# Editing a minibinder against MSS4

The target, a hymenopteran homolog of guanine nucleotide exchange factor MSS4: MSTNIIELKKDTEGKNKDKIYCSFCPSKMLNAGAARLINMDFALPYIHSKAEDKANQSETISAYWLIEDMYTFENIGVSHTVGNVKYLACADCERGPVGWHDLSTKKSYVASCRVKYE

The starting binder: QLKNFSPKVIELIERLIKVARERKARGSDAYVMFGIVLKILKEIKSPEEEKEFKELFEIAFLNDLFQ

The predicted pose of the binder on its target:
């Protein structure tokens, strides 16, 4: 999602205007206003639902929805620990990663380009 | 102590334990587990029980006991 399009997804306080859903199933991950858009670079593995050739590759994503408290999620799944993070995925269909969780800060980051807005 | 929770919360905790055991047997991630944790927290009505459950879950989460 380009920078111009993602600017249309945040309100005047920088929070998500729309509810945030899984891209593959009807699972709602976040209510409107639950997350704040930030610019940061993080290399996130490609979505791994049976695309084995892409399972070992990552892409750098630069726009994330920040969630300060994991209990703010309506629904989310987490991976085993990988270094100092856990990856986030849909808890219902298990597709992901859609983001990452930092074990040092306890903050969670949802990639703006890997979710649906409604 | 499961006796201290409502029947619905106990059902969800038992489901969480079952999923955790199946994941350990298969050696794979079970992303549904935190979704169940969120459902448990929505069913708990006592602030004291909520705090206790969150503390136990955070220990398990940090130690990868669910994954």
């Amino acid at each position: 999602m380009s920078t111009n399009i993602i600017e249309l997804k945040k309100d005047t306080e920088g929070k998500n205007k729309d509810k945030i859903y899984c891209s593959f199933c009807p699972s709602k991950m976040l209510n409107a206003g639950a997350a704040r858009l930030i610019n940061m670079d993080f290399a996130l593995p490609y979505i791994h639902s049976k695309a084995e050739d892409k399972a070992n590759q990552s892409e750098t994503i630069s726009a994330y929805w920040l969630i300060e408290d994991m209990y703010t999620f309506e629904n989310i799944g987490v991976s085993h620990t990988v270094g100092n993070v856990k990856y986030l995925a849909c808890a219902d269909c298990e597709r992901g990663p859609v983001g990452w969780h930092d074990l040092s800060t306890k903050k969670s980051y949802v990639a703006s380009c890997r979710v649906k807005y409604e | 102590q499961l006796k201290n929770f409502s029947p619905k919360v106990i059902e969800l905790i038992e489901r969480l334990i079952k999923v955790a055991r199946e994941r350990k047997a298969r050696g794979s991630d079970a992303y549904v587990m935190f979704g169940i944790v969120l459902k448990i927290l929505k069913e708990i009505k006592s602030p004291e029980e909520e705090k206790e459950f969150k503390e136990l879950f955070e220990i398990a989460f940090l130690n990868d006991l669910f994954q």

On the target, Met70, Tyr71, Phe73 and Val78 offer a largely nonpolar surface, met by binder Phe34, Leu38 and Phe61. Binder Tyr31 lies against the target strand Ile76–Val78, while binder Asp29 and Asp64 reach the polar loop after it.

All structures and outcomes here are computed predictions, not laboratory measurements. Every edit is to the 67-residue binder, and any higher residue number belongs to the target.

## Trial 1: aspartate 29 to glutamate, tyrosine 31 to leucine

The binder with these edits is predicted to underperform the starting design, which remains the current lead. Glu29 keeps its charge but loses the hydrogen bonds to target His80, perhaps through its extra length. Leu31 preserves tyrosine's packing but loses the backbone hydrogen bond to target Glu94.

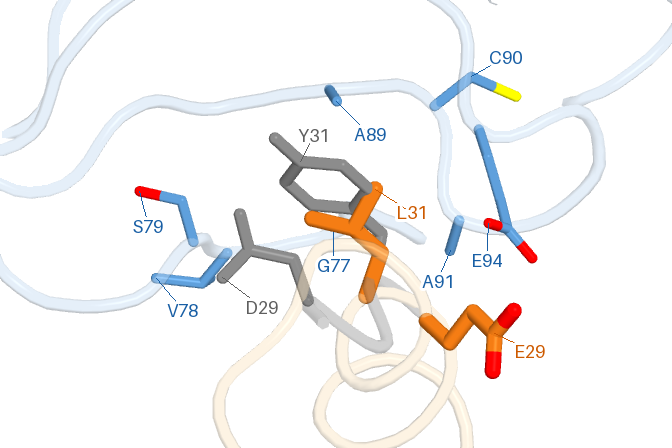
Tyrosine 31 to leucine and aspartate 29 to glutamate (old gray, new orange), near target Val78, Ser79 and Glu94 (blue). These views use one predicted model apiece and draw its polar contacts as dashes; the text goes by what most predictions agree on, which may be fewer bonds.

## Trial 2: aspartate 29 to isoleucine, lysine 42 to glutamate

The modelled complex stays about as strong as before, and the current lead stands. In a shifted pose, Ile29 trades target His80 for packing around target His48 and Ala89 and backbone bonds with target Ser49 and Ser79. This may offset losing Lys42's salt bridge to target Glu74.

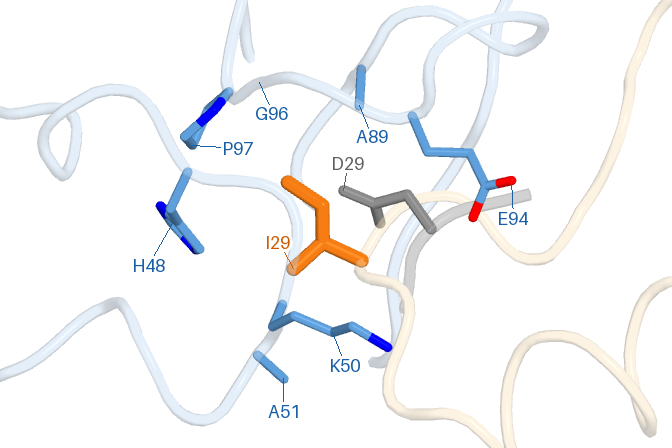
Aspartate 29 to isoleucine near target His48 and Ala89, with the old binder overlaid on the new pose.

## Trial 3: phenylalanine 34 to tyrosine, aspartate 64 to proline

With these edits, the binder is predicted to hold the target far less firmly, and its placement is uncertain. Tyrosine may push a hydroxyl against nonpolar target Met70 and Ile76, while proline cannot replace aspartate's salt bridge to target Lys86.

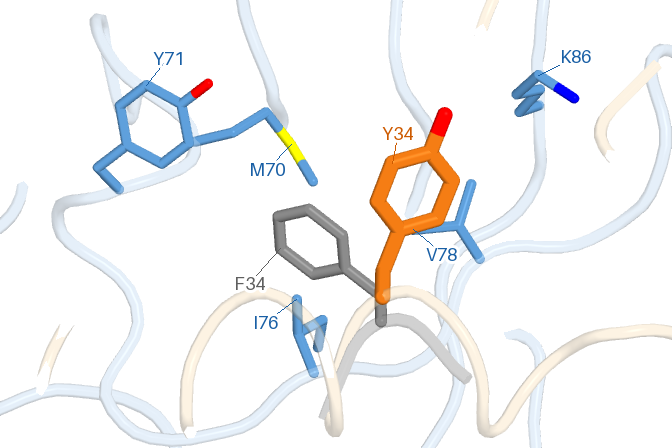
Phenylalanine 34 to tyrosine near target Met70, Tyr71 and Ile76.

## Trial 4: aspartate 29 to glycine, tyrosine 31 to glutamate, leucine 38 to alanine

This variant is expected to underperform the current lead. The binder shifts, and Gly29 and Glu31 pair with the target's backbone. Small Ala38, however, scarcely reaches target Tyr71 and Phe73, a loss that may outweigh the new bonds.

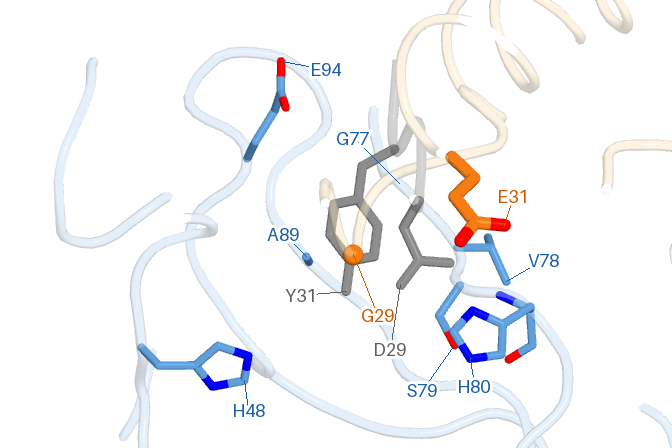
Tyrosine 31 to glutamate and aspartate 29 to glycine near target Val78, Ser79 and His80.

## Trial 5: phenylalanine 34 to leucine, phenylalanine 57 to tyrosine, aspartate 64 to isoleucine

Owing to these edits, the computed complex weakens. In an altered pose, Leu34 keeps target Ile76 but loses Met70 and Tyr71, and neither Tyr57 nor Ile64 makes lasting contact. Packing and polar bonds disappear together, so the cost cannot be assigned.

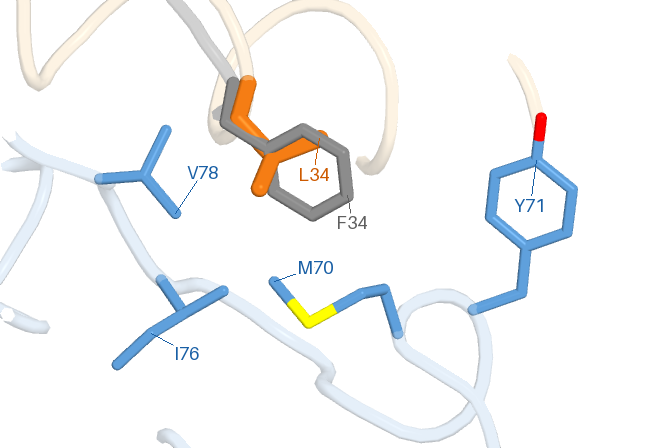
Phenylalanine 34 to leucine near target Met70, Tyr71 and Ile76.

## Trial 6: glycine 35 to phenylalanine, lysine 54 to methionine, phenylalanine 61 to histidine

The binder's predicted hold is much looser, and no reliable pose emerges. A ring replacing Gly35 may crowd target Asn75 and Ile76, and polar histidine may suit target Met70 and Val78 less well than Phe61.

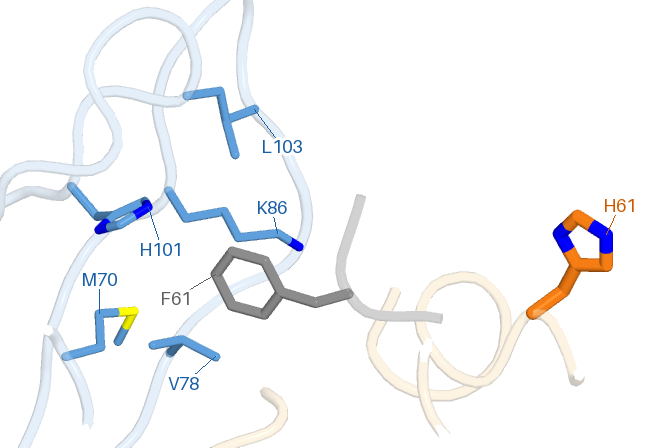
Phenylalanine 61 to histidine, overlaid on the earlier pose near target Met70 and Val78.

## Trial 7: leucine 38 to histidine, lysine 54 to isoleucine, phenylalanine 61 to tryptophan

This binder trails the current lead in predicted binding. His38 hydrogen-bonds to the backbone of target Tyr71 and Phe73, and Trp61 keeps most of phenylalanine's partners. The cost may lie in Ile54 withdrawing from target Tyr71, or in binder Tyr31 losing packing as the pose moves.

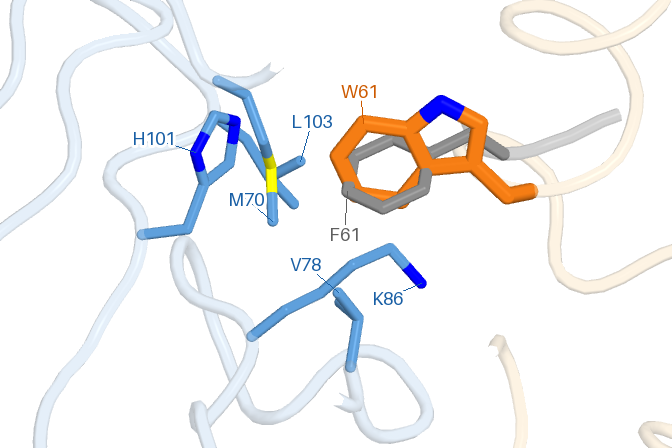
Phenylalanine 61 to tryptophan near target Met70, Val78 and His101.

## Trial 8: aspartate 29 to leucine, lysine 54 to methionine, phenylalanine 61 to leucine

These edits weaken the modelled complex sharply, leaving no trustworthy structure. Leu29 cannot form aspartate's side-chain bonds to target His80, and Leu61 may underfill the space between target Met70, Val78 and His101.

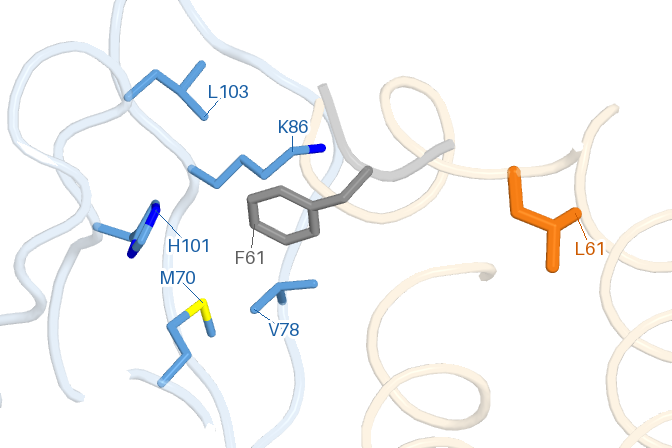
Phenylalanine 61 to leucine, overlaid on the earlier pose near target Met70, Val78 and His101.

## Trial 9: alanine 30 to arginine, lysine 54 to leucine

With this pair, the binder is expected to hold far less firmly and cannot be placed reliably. Ala30 grazes target Glu94, so arginine offers a complementary charge but may lack room. Replacing Lys54, which rests against target Tyr71, could also matter.

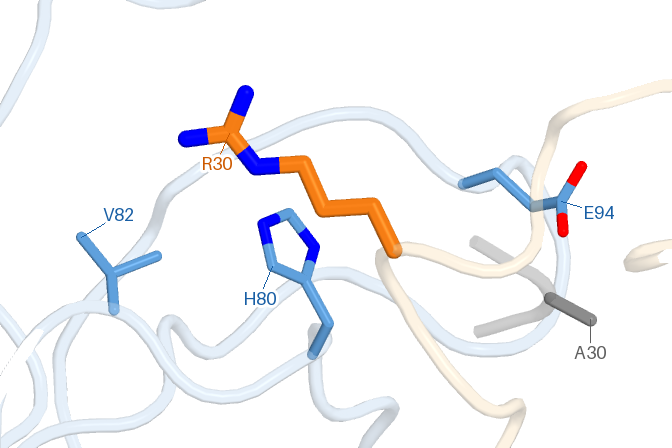
Alanine 30 to arginine, overlaid on the earlier pose near target His80 and Glu94.

## Trial 10: alanine 25 to lysine, tyrosine 31 to glutamate, phenylalanine 34 to methionine

This binder roughly matches the current lead in predicted binding and is not kept. Flexible, nonpolar Met34 retains phenylalanine's partners, and Lys25 stays off the interface. The shifted pose pairs Glu31 and Met34 with the target strand's backbone, possibly balancing contacts lost by binder Leu38 and Lys42.

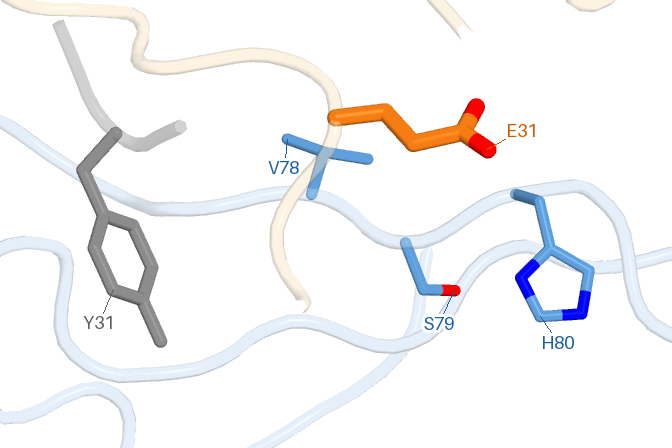
Tyrosine 31 to glutamate near target Val78 and His80, with the old binder overlaid on the new pose.

## Trial 11: aspartate 29 to tyrosine, valine 37 to tyrosine

Owing to these edits, the predicted complex weakens. Tyr29 touches target His80 without aspartate's hydrogen bonds. Tyr37 gains packing against target Tyr71, but the binder moves and its Phe61 leaves target Met70 and Val78, apparently a poor exchange.

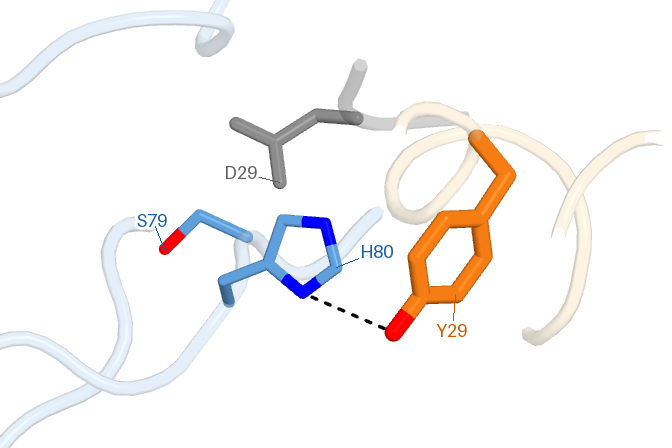
Aspartate 29 to tyrosine near target Ser79 and His80.

## Trial 12: tyrosine 31 to glutamine, leucine 38 to valine, aspartate 64 to arginine

The modelled binder holds the target less firmly. In a new pose, Gln31 swaps tyrosine's broad packing for a backbone bond with target Val78, and shorter Val38 only brushes target Tyr71 and Phe73. Position 64, now positive, loses target Lys86 and turns toward Asn84 and Ser104.

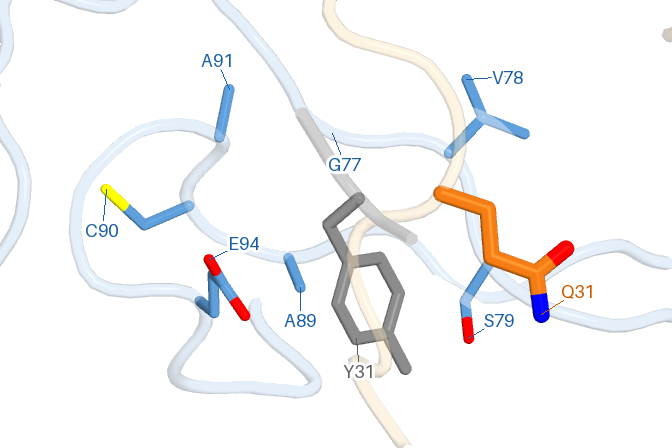
Tyrosine 31 to glutamine near target Val78, Ala89 and Glu94.

## Trial 13: arginine 23 to leucine, glutamine 67 to threonine

This variant is predicted to underperform the current lead. Position 23 has no stable target contact before or after, and Thr67 still meets target His80. With only small changes elsewhere, the contacts do not explain the result.

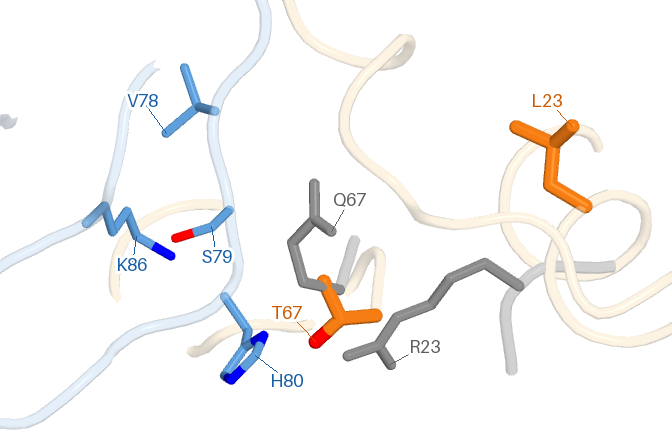
Glutamine 67 to threonine and arginine 23 to leucine, shown with target His80 and Lys86.

## Trial 14: leucine 38 to glutamine, leucine 62 to glutamate

Owing to these edits, the computed complex strengthens greatly, and this design becomes the current lead. Gln38's amide replaces leucine's packing with hydrogen bonds to the backbone of target Tyr71 and Phe73. Where Leu62 only grazes target Leu103, Glu62 forms a salt bridge with Lys106. The pose shifts, bringing binder Arg23 and Arg26 to target Glu94.

Trial 7 shows similar bonds from position 38 and a similar shift, so those features alone do not guarantee a gain.

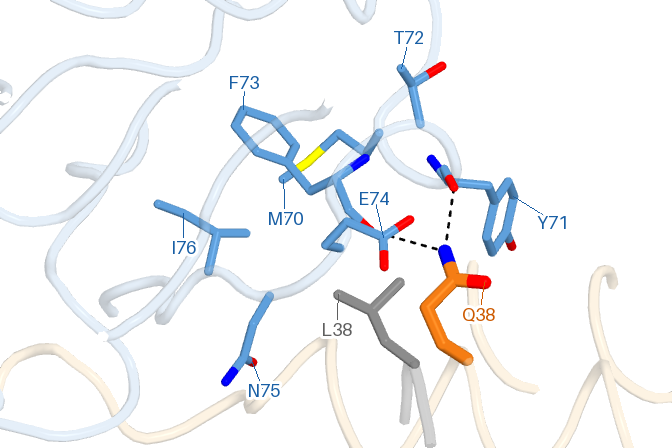
Leucine 38 to glutamine near target Tyr71 and Phe73.

## Trial 15: arginine 23 to histidine, phenylalanine 57 to methionine, glutamate 62 to glutamine

With these edits, the predicted hold is far looser than the new lead's. His23 loses arginine's salt bridge to target Glu94, and Met57 retreats from target Tyr71. Gln62, similar in shape to glutamate but neutral, loses the bridge to target Lys106, suggesting that charge matters here.

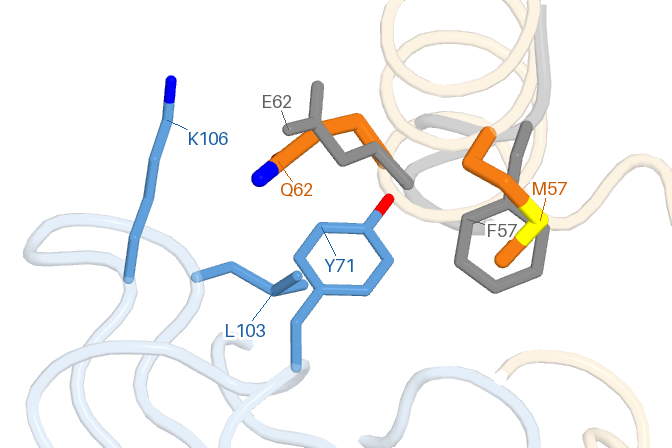
Glutamate 62 to glutamine and phenylalanine 57 to methionine near target Tyr71 and Lys106.

## Trial 16: tyrosine 31 to serine, lysine 54 to isoleucine

This binder falls far behind the current lead in predicted binding. Ser31 loses the backbone bond to target Val78 and the packing against Ser79 and His80. Branched Ile54 hardly reaches target Tyr71, which lysine's long chain lies against.

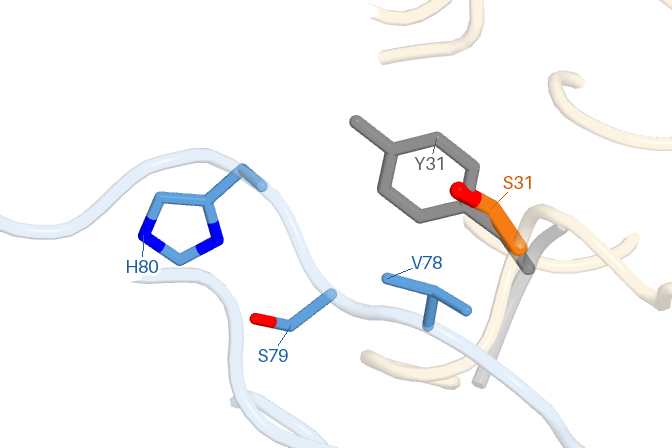
Tyrosine 31 to serine near target Val78, Ser79 and His80.

## Trial 17: arginine 23 to valine, aspartate 29 to isoleucine, methionine 33 to aspartate

The modelled complex strengthens, and all three edits join the current lead. Ile29 gives up a hydrogen bond to target His48, keeps its backbone bond with Ser79 and adds nonpolar packing against Ala89. Val23 and Asp33 both lose contacts, making Ile29 a plausible contributor. It is not isolated, however, and brings no net gain in trial 2's different setting.

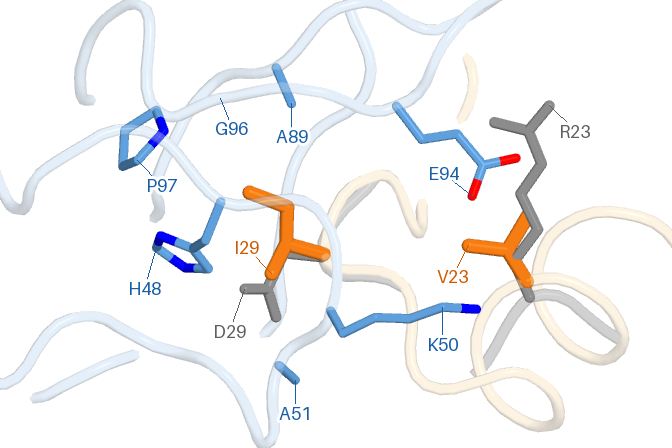
Aspartate 29 to isoleucine and arginine 23 to valine near target His48, Ala89 and Glu94.

## Trial 18: glutamate 58 to isoleucine, glutamate 62 to tryptophan

With this pair, the binder is predicted to hold far less firmly. Ile58 loses glutamate's hydrogen bond and packing with target Tyr71. Trp62 gives up the bridge to target Lys106 and settles against Met70 and Val78, apparently displacing binder Phe61.

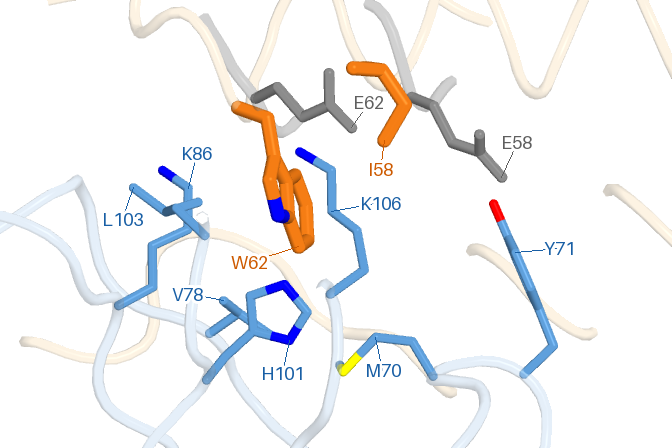
Glutamate 62 to tryptophan and glutamate 58 to isoleucine near target Met70, Tyr71 and Lys106.

## The final design

The best design comes from trial 17 and is predicted to bind far better than the start. It carries arginine 23 to valine, aspartate 29 to isoleucine, methionine 33 to aspartate, leucine 38 to glutamine and leucine 62 to glutamate.

Its sequence: QLKNFSPKVIELIERLIKVAREVKARGSIAYVDFGIVQKILKEIKSPEEEKEFKELFEIAFENDLFQ

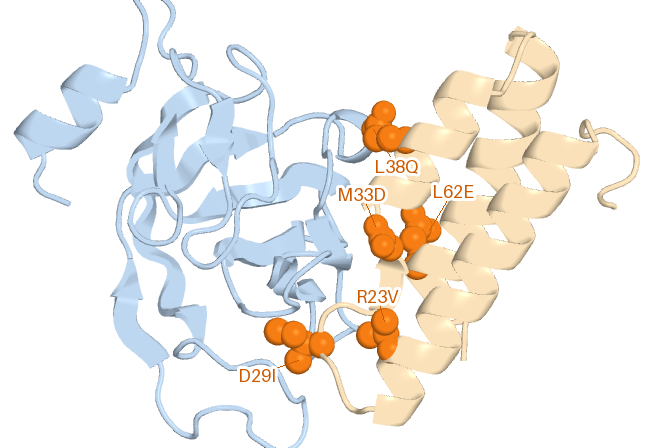
The final complex, with the target pale blue, the binder pale orange and the changed side chains as orange spheres.

## What this target wants

Because the edits come in groups, preferences at single positions are inferences. The predictions favor nonpolar side chains against target Met70 and Val78: phenylalanine at binder position 61, and phenylalanine or perhaps methionine at 34. Around target Tyr71, they favor packing from binder Lys54 and Phe57, with hydrogen bonds from Gln38 and Glu58.

Binder positions 29, 31, 32, 34 and 35 bond backbone to backbone along target Glu74–Ser79, with nonpolar Ile29 and aromatic Tyr31 adding packing. Complementary charges complete the interface: binder Arg26, Glu62 and Asp64 meet target Glu94, Lys106 and Lys86, respectively.

The predictions disfavor designs that remove the acids at 58, 62 or 64, shorten position 38, or replace Lys54 or Phe61. They also argue against added bulk at 30, 35, 37 or 62, where a large side chain may displace more useful contacts than it makes.